# Minibinder design against a pentapeptide repeat protein

The target was a pentapeptide repeat-containing protein from Streptosporangiales. Its binding site comprised an exposed strand, the flanking loops and a short helical stretch.

Target sequence: MQADGSVFDGCTYGLLKVEGGDWSYVGLAGADLRGSVFRGTRLREADLSGARLEGAELRRADLSGASLRGADLTRCDLRGSDLSTLDPLTVTLKNAIIDPFQATVVAGALGLDVRE

Starting minibinder, 64 residues: MSLEEAIERAKEYLQALLQLPRERRGRYFVASEEVYEEDGRVYVRATVIDAGGDVSIVEVEVPQ

Computed backbone of the complex, before any changes:
């Protein structure tokens, strides 16, 4: 499903901030969310496929089962979020900000055997 | 666009976000809404409650 960009016309760079709450299963495919903030938000099984998330913040978010295929996460701050179901080969991650634990999760998703 | 018009547009944007499709989820309800200024920027902030009782703070910056 396509978000209707004409209602939002792209004038809201980082204008949306969501803190907390349960937004699981929300349909945001293709949405322009550049610079937006989702902090501590449950986004389980949300459809974020193709979403534009450059410079966005997805901090402490529960992204379990969310679809991010084709999303642009360039410079996105992902620290504290559950990335356990992210397929790193299907998204753009250039300069995305992650913490060291998440680095091990991403490495594991790429097939690396992470050890102490 | 006047500030008042920009605020109303931001409120419309917030309402549209609450209408986004959500498989197997109930509707959001706006419990409160306020307009405030911080560091020269104007925001519309809403407290939103879903059918399950979970609370979100949703904020939209007013374009200027």
């Amino acid at each position: 499903m396509q978000a209707d960009g004409s209602v939002f016309d792209g004038c809201t760079y980082g204008l949306l901030k969501v803190e907390g709450g349960d937004w699981s299963y929300v349909g945001l495919a293709g949405a322009d969310l550049r610079g937006s903030v989702f902090r501590g938000t449950r986004l389980r099984e949300a459809d974020l496929s193709g979403a534009r998330l450059e410079g966005a913040e997805l901090r402490r978010a529960d992204l379990s089962g969310a679809s991010l295929r084709g999303a642009d996460l360039t410079r996105c701050d992902l620290r504290g979020s559950d990335l356990s179901t992210l397929d790193p080969l299907t998204v753009t991650l250039k300069n995305a900000i992650i913490d060291p634990f998440q680095a091990t999760v991403v490495a594991g998703a790429l097939g690396l055997d992470v050890r102490e | 666009m006047s500030l008042e018009e920009a605020i109303e547009r931001a409120k419309e944007y917030l309402q549209a976000l609450l209408q986004l499709p959500r498989e197997r989820r109930g509707r959001y309800f706006v419990a409160s809404e306020e307009v405030y200024e911080e560091d020269g920027r104007v925001y519309v902030r809403a407290t939103v409650i879903d059918a399950g009782g979970d609370v979100s703070i949703v904020e939209v910056e007013v374009p200027q």

The binder's third strand paired with the backbone of target Leu15, Lys17, Glu19 and Gly21. Its first helix lay over target Phe8, Leu16 and the loop around Tyr25. All structures and effects described here were computed by a prediction model rather than measured, and real binding may differ.

Each variant was compared with its parent, the best design up to that point. Mutations always refer to the binder.

## 1. Glu23→Ala

In this binder, Glu23→Ala boosted predicted binding, and the variant became the parent. Both side chains rested against target Tyr25 from the first helix, so that contact did not need a carboxylate. Binder Asp50 also lost its proximity to target Asp22, which may have eased repulsion.

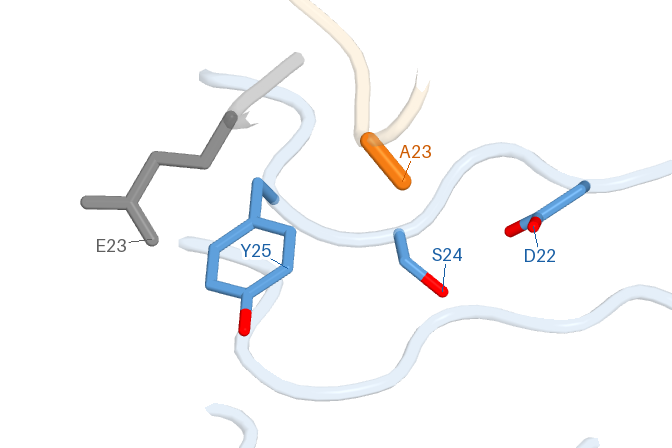
Glu23→Ala near target Asp22, Ser24 and Tyr25, with the old side chain overlaid in gray, the new one in orange and target residues in blue. In every panel, a dashed line is a polar contact in that particular model; some don't hold up in repeat predictions, and the text doesn't count them.

## 2. Ala10→Asp, Glu59→Asp

The Ala10→Asp, Glu59→Asp variant was predicted to be an impaired binder and was dropped. Helix position 10 only grazed target Tyr13 before and after. On the strand, Asp59 kept the backbone hydrogen bond to target Lys17 but stopped packing against it, perhaps for lack of reach.

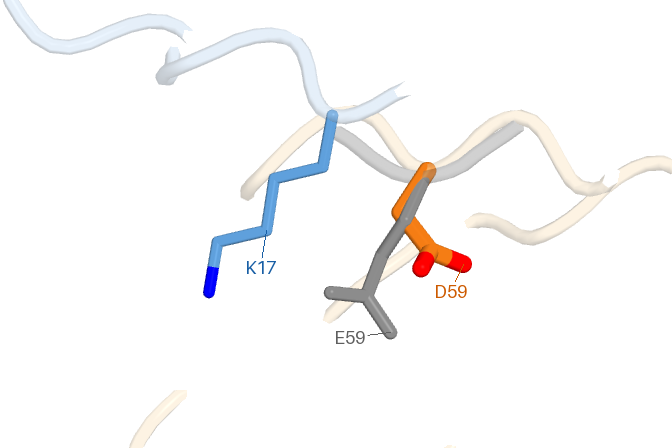
Glu59→Asp beside target Lys17.

## 3. Ala10→Phe, Glu12→Lys, Leu17→Gln

Once Ala10→Phe, Glu12→Lys and Leu17→Gln were made, the modelled interaction was severely undermined, and the parent stayed. The pose shifted, with binder Lys12 against target Phe8 and binder Phe10 just brushing it. Position 17 traded target Phe8, Leu16 and Trp23 for a hydrogen bond to target Ser6. Losing a hydrophobic anchor was a plausible cause, though not an isolated one.

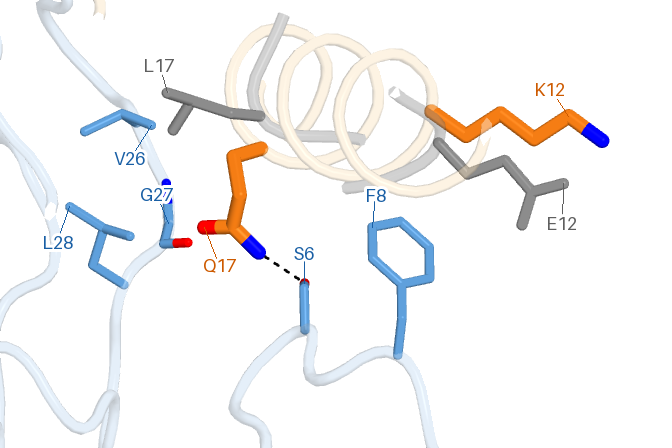
Leu17→Gln and Glu12→Lys with target Ser6, Phe8 and Val26 to Leu28.

## 4. Ala10→Met

For Ala10→Met, predicted binding was greatly weakened relative to the parent, which was retained. Alanine had skimmed target Tyr13, whereas methionine found no stable partner, and binder Leu17 came away from target Phe8 and Leu16. The extra bulk probably disturbed the seating of the helix.

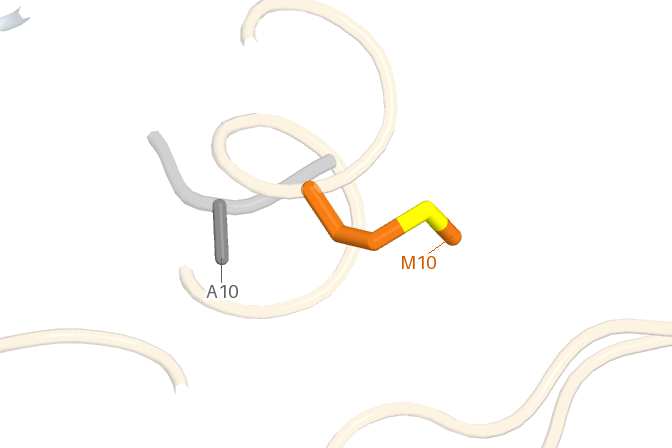
Ala10→Met, with no target residue close enough to draw.

## 5. Arg22→Gln, Glu59→Asp

The expected effect of Arg22→Gln with Glu59→Asp on affinity was detrimental, and neither was kept. Helix position 22 moved from target Trp23 to Tyr25, while Asp59 retained both bonding and packing with target Lys17. Reduced cover of the tryptophan may have mattered, as may contacts lost at target Gly14.

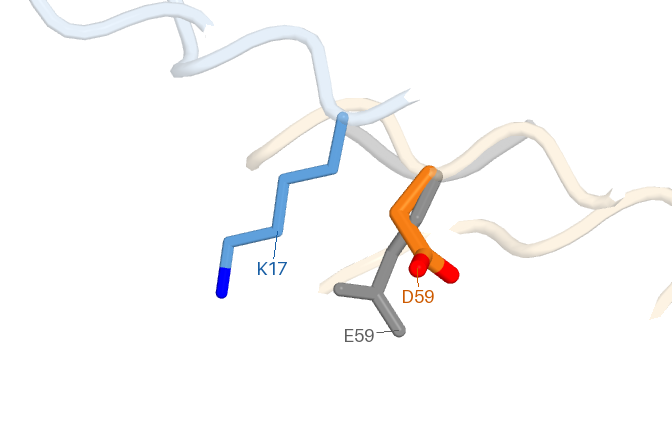
Glu59→Asp next to target Lys17.

## 6. Leu20→Lys, Pro21→Phe

In this binder, Leu20→Lys with Pro21→Phe greatly boosted predicted binding, and both were carried forward. Lys20 gave up leucine's packing against target Ala3, Phe8, Val26 and Leu28. Phe21 settled onto target Trp23, whereas proline had only brushed the loop, and binder Arg25 reached that ring too. Aromatic packing was a likely contributor, but neither mutation was tested alone.

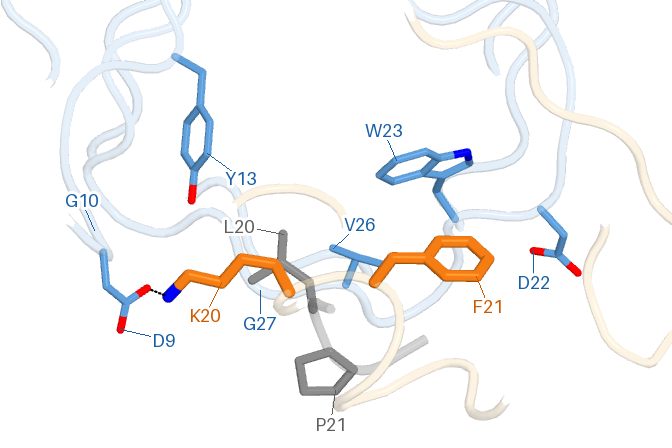
Leu20→Lys and Pro21→Phe with target residues including Trp23, Val26 and Gly27.

## 7. Val55→Ala, Pro63→Ala

The Val55→Ala, Pro63→Ala variant was predicted to be an equivalent binder, so the parent stayed. Strand position 55 still bonded to target Gly21 through the backbone, which alanine also supplies. Position 63 went from no stable contact to a glancing one with target Leu15.

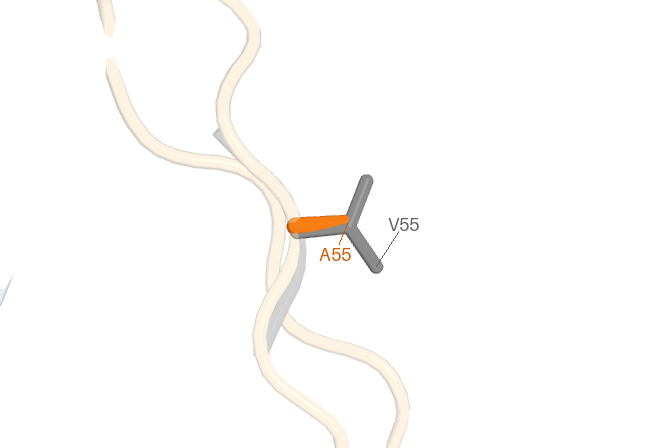
Val55→Ala, with no target residue close enough to draw.

## 8. Lys20→Pro, Phe21→His, Asp54→Asn

Once Lys20→Pro, Phe21→His and Asp54→Asn were made, the computed interaction was undermined, and the set was dropped. Pro20 lost lysine's faint loop contacts, and His21 left target Trp23. Asn54 removed a like-charge pairing with target Asp22, but any benefit was apparently outweighed, perhaps by lost ring packing or by proline straining the helix.

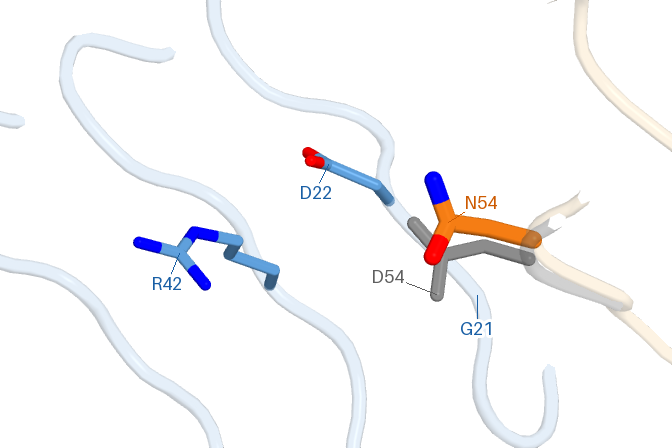
Asp54→Asn near target Gly21, Asp22 and Arg42.

## 9. Lys20→Arg, Val58→Phe

For Lys20→Arg with Val58→Phe, predicted binding was much weaker than the parent's, and neither was kept. Arg20 lay against target Phe8 and Leu28, where lysine had made little contact, and Phe58 added target Val18 to valine's contact with Trp23. Binder Leu17, however, lost target Trp23, suggesting that the larger residues displaced useful packing.

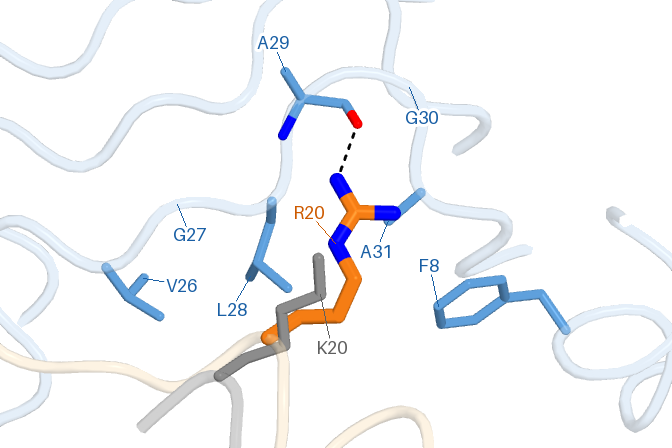
Lys20→Arg with target Phe8 and Val26 to Ala31.

## 10. Ala16→Val, Ile57→Leu, Glu59→Tyr

The expected effect of Ala16→Val, Ile57→Leu and Glu59→Tyr on affinity was strongly detrimental, and the parent stayed. Both strand positions kept their backbone bonds, Val16 gained target Phe8, and Tyr59 lay across target Lys17 and Glu19. Yet the pose shifted, parting binder Leu17 from target Trp23 and binder Arg24 from target Tyr25 and Val26, which may have cost more.

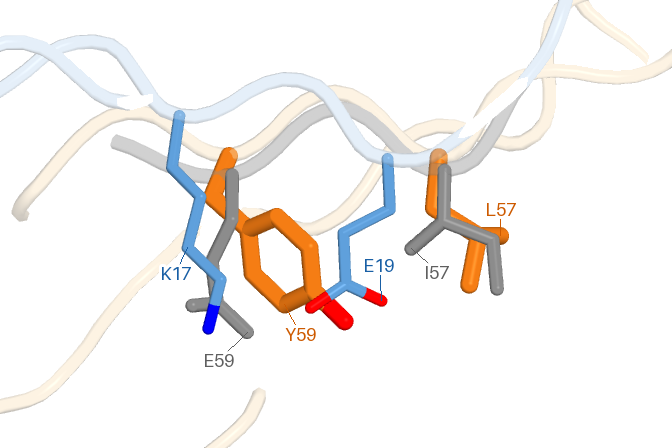
Glu59→Tyr and Ile57→Leu opposite target Lys17 and Glu19.

## 11. Gln64→Lys

In this binder, Gln64→Lys did not appreciably alter predicted binding and was not adopted. Neither side chain at this terminal position held a lasting contact with the target.

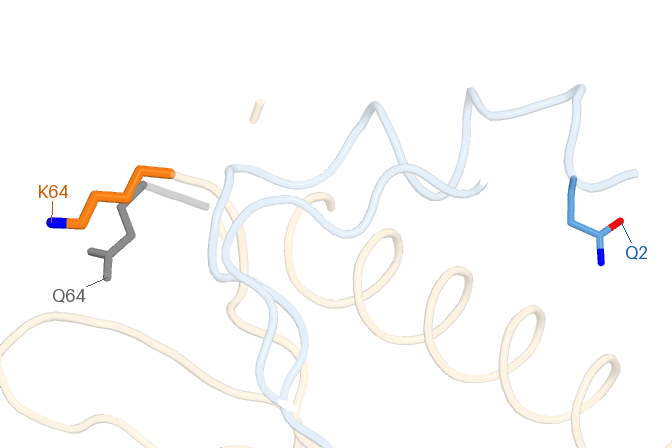
Gln64→Lys with target Gln2.

## 12. Leu17→Ala, Glu61→Ile

The Leu17→Ala, Glu61→Ile variant was predicted to be a severely impaired binder and was dropped. It could not be placed reliably on the target. In the parent, Leu17 had covered target Leu16 and Trp23, and Glu61 had paired with target Leu15. Alanine may have been too small for that hydrophobic patch, though the strand mutation could also have contributed.

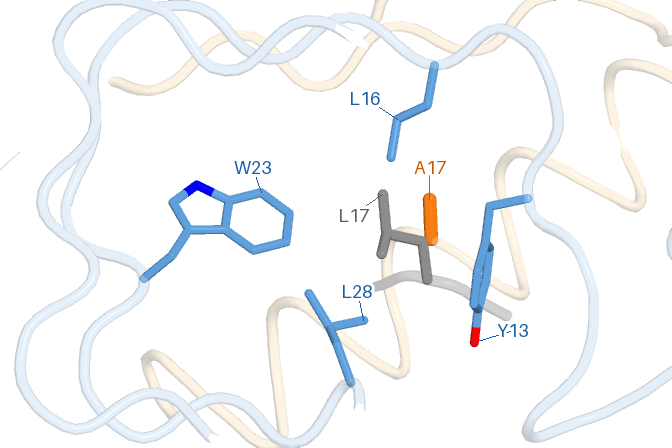
Leu17→Ala laid onto the parent's pose, with target Tyr13, Leu16, Trp23 and Leu28.

## 13. Gln64→Asn

Once Gln64→Asn was made, the modelled interaction was preserved, and the parent stayed. The shorter amide, like glutamine, had no consistent target partner.

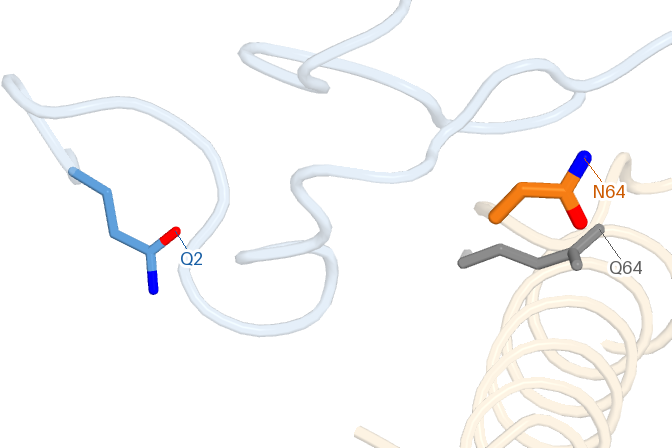
Gln64→Asn with target Gln2.

## 14. Ile57→Val, Glu59→Asp, Val60→Gln

For Ile57→Val, Glu59→Asp and Val60→Gln, predicted binding was greatly weakened, and none was kept. No dependable pose emerged, so contacts could not explain the result. In the parent, positions 57 and 59 had paired with target Glu19 and Lys17, while Val60 had grazed target Leu15 and Leu16. Aspartate and glutamine may have made this segment a poorer strand.

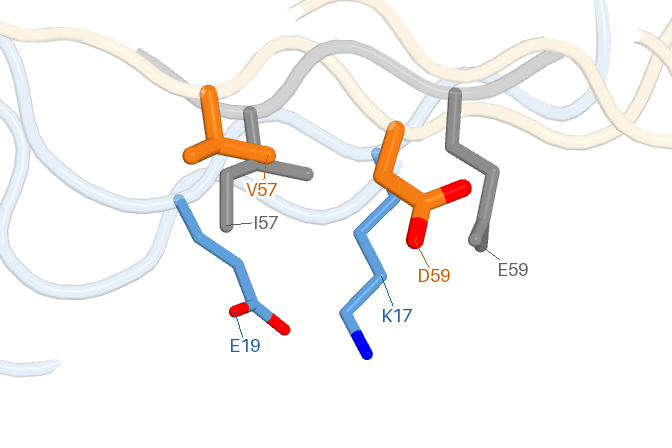
Ile57→Val and Glu59→Asp laid onto the parent's pose, with target Lys17 and Glu19.

## 15. Phe21→Tyr, Asp50→Asn

Essentially no effect on affinity was expected from Phe21→Tyr with Asp50→Asn, and the parent stayed. Tyrosine sat on target Trp23 as phenylalanine had, suggesting that either ring could serve. Position 50, on the second strand, lost only a marginal contact with target Asp22.

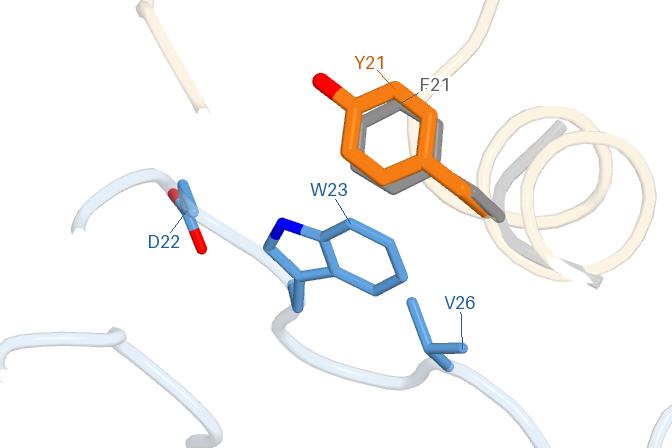
Phe21→Tyr near target Asp22, Trp23 and Val26.

## 16. Arg24→Ala, Glu61→Gln

In this binder, Arg24→Ala with Glu61→Gln boosted predicted binding, giving a new parent. Ala24 still met target Tyr25 and Val26, so arginine's length and charge seemed dispensable. Gln61 kept the backbone bond to target Leu15 and also packed against it, a setting that may suit a neutral side chain. The two contributions were not separated.

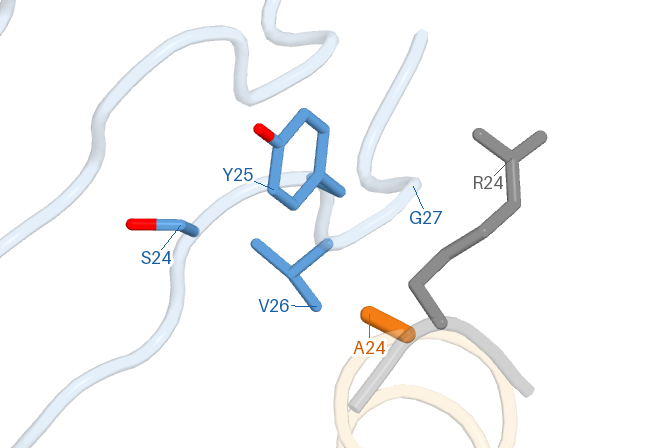
Arg24→Ala beside target Ser24 to Gly27.

## 17. Leu17→Trp, Glu59→Asp

The Leu17→Trp, Glu59→Asp variant was predicted to be an equivalent binder and was not adopted. Trp17 kept target Leu16 but exchanged target Phe8 and Trp23 for Ala3, Asp4, Leu28 and Leu33. Asp59 held its backbone bond to target Lys17 and added packing there. Gains and losses may have cancelled.

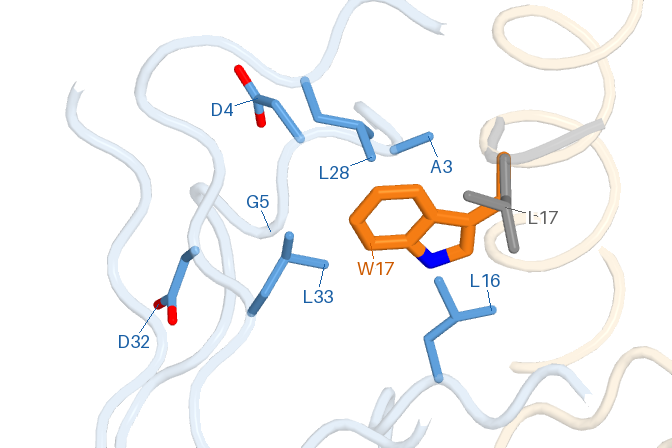
Leu17→Trp with target residues including Ala3, Leu16, Leu28 and Leu33.

## 18. Lys20→Trp, Ala24→Gln

Once Lys20→Trp and Ala24→Gln were made, the computed interaction was undermined, and the parent stayed. Lysine had by now touched target Ala3 and Phe8; tryptophan spread over target Val7, Phe8, Trp23, Val26 and Leu28. Gln24 swapped target Tyr25 for a hydrogen bond to the target's Gly27 backbone. Binder Tyr13, Ala16 and Leu17 all lost contacts, so the added bulk may have unseated the helix.

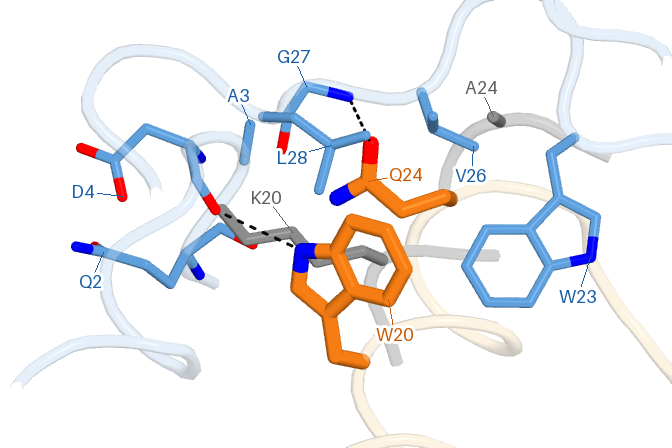
Lys20→Trp and Ala24→Gln with target residues including Asp4, Trp23, Val26 and Gly27.

## 19. Tyr13→Lys, Leu17→Ile, Arg25→Gln

For Tyr13→Lys, Leu17→Ile and Arg25→Gln, predicted binding improved relative to the parent, and all were kept. Position 13 left target Val7, Phe8, Gly14 and Leu16 to hydrogen-bond with the backbone of target Cys11 and Thr12. Ile17 retained target Leu16 and Trp23, trading target Phe8 for Tyr13. Gln25 lost the salt bridge to target Asp22 but bonded to the backbone of target Ser24. The helix may have fitted better overall, though no single mutation could be credited.

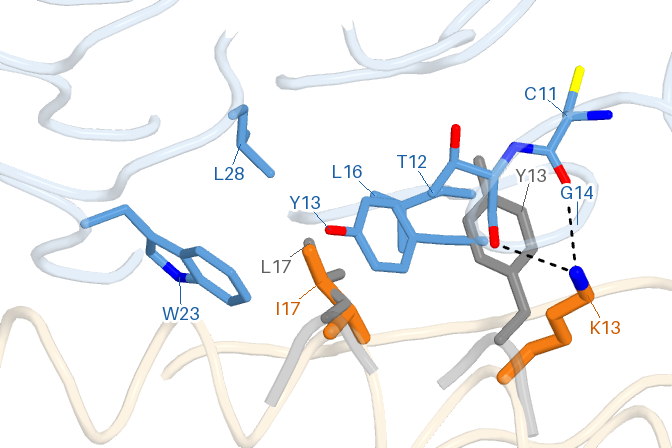
Tyr13→Lys and Leu17→Ile with target Cys11 to Gly14, Leu16, Trp23 and Leu28.

## The resulting design

Variant 19 was the best overall, with a confidently modelled interface and far better predicted binding than the start. It combined the mutations of variants 1, 6, 16 and 19.

Final sequence: MSLEEAIERAKEKLQAILQKFRAAQGRYFVASEEVYEEDGRVYVRATVIDAGGDVSIVEVQVPQ

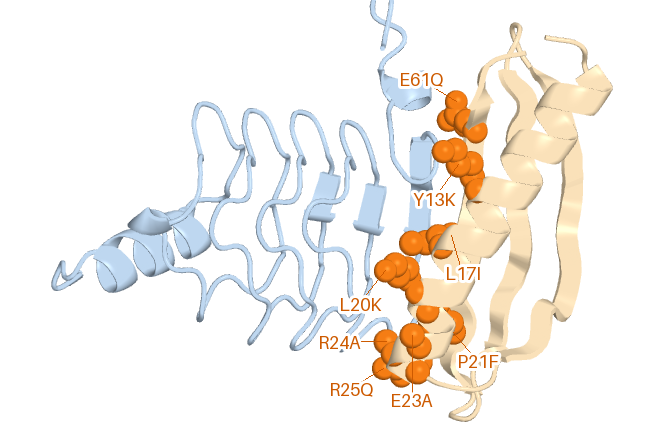
The final complex, with the target pale blue, the binder pale orange and side chains that differ from the start as orange spheres.

## What the target wants from a binder

The predictions favored a strand pairing through binder positions 55, 57, 59 and 61 with target Gly21, Glu19, Lys17 and Leu15. They also favored enclosing target Trp23, using leucine or isoleucine at binder position 17 and phenylalanine or tyrosine at 21, alongside binder Ser56 and Val58. Alanine suited binder position 23 and sufficed at 24, both facing target Tyr25. Binder Lys13, Lys20, Gln25 and Gln61 were favored in combinations, while position 64 made little difference.

The predictions argued against enlarging binder Ala10. Less directly, because the mutations came in groups, they disfavored small or polar residues at 17, proline, arginine or tryptophan at 20, phenylalanine at 58, and several simultaneous changes across 57 to 60. Extra contacts did not improve predicted binding when they came at the expense of the one between binder position 17 and target Trp23.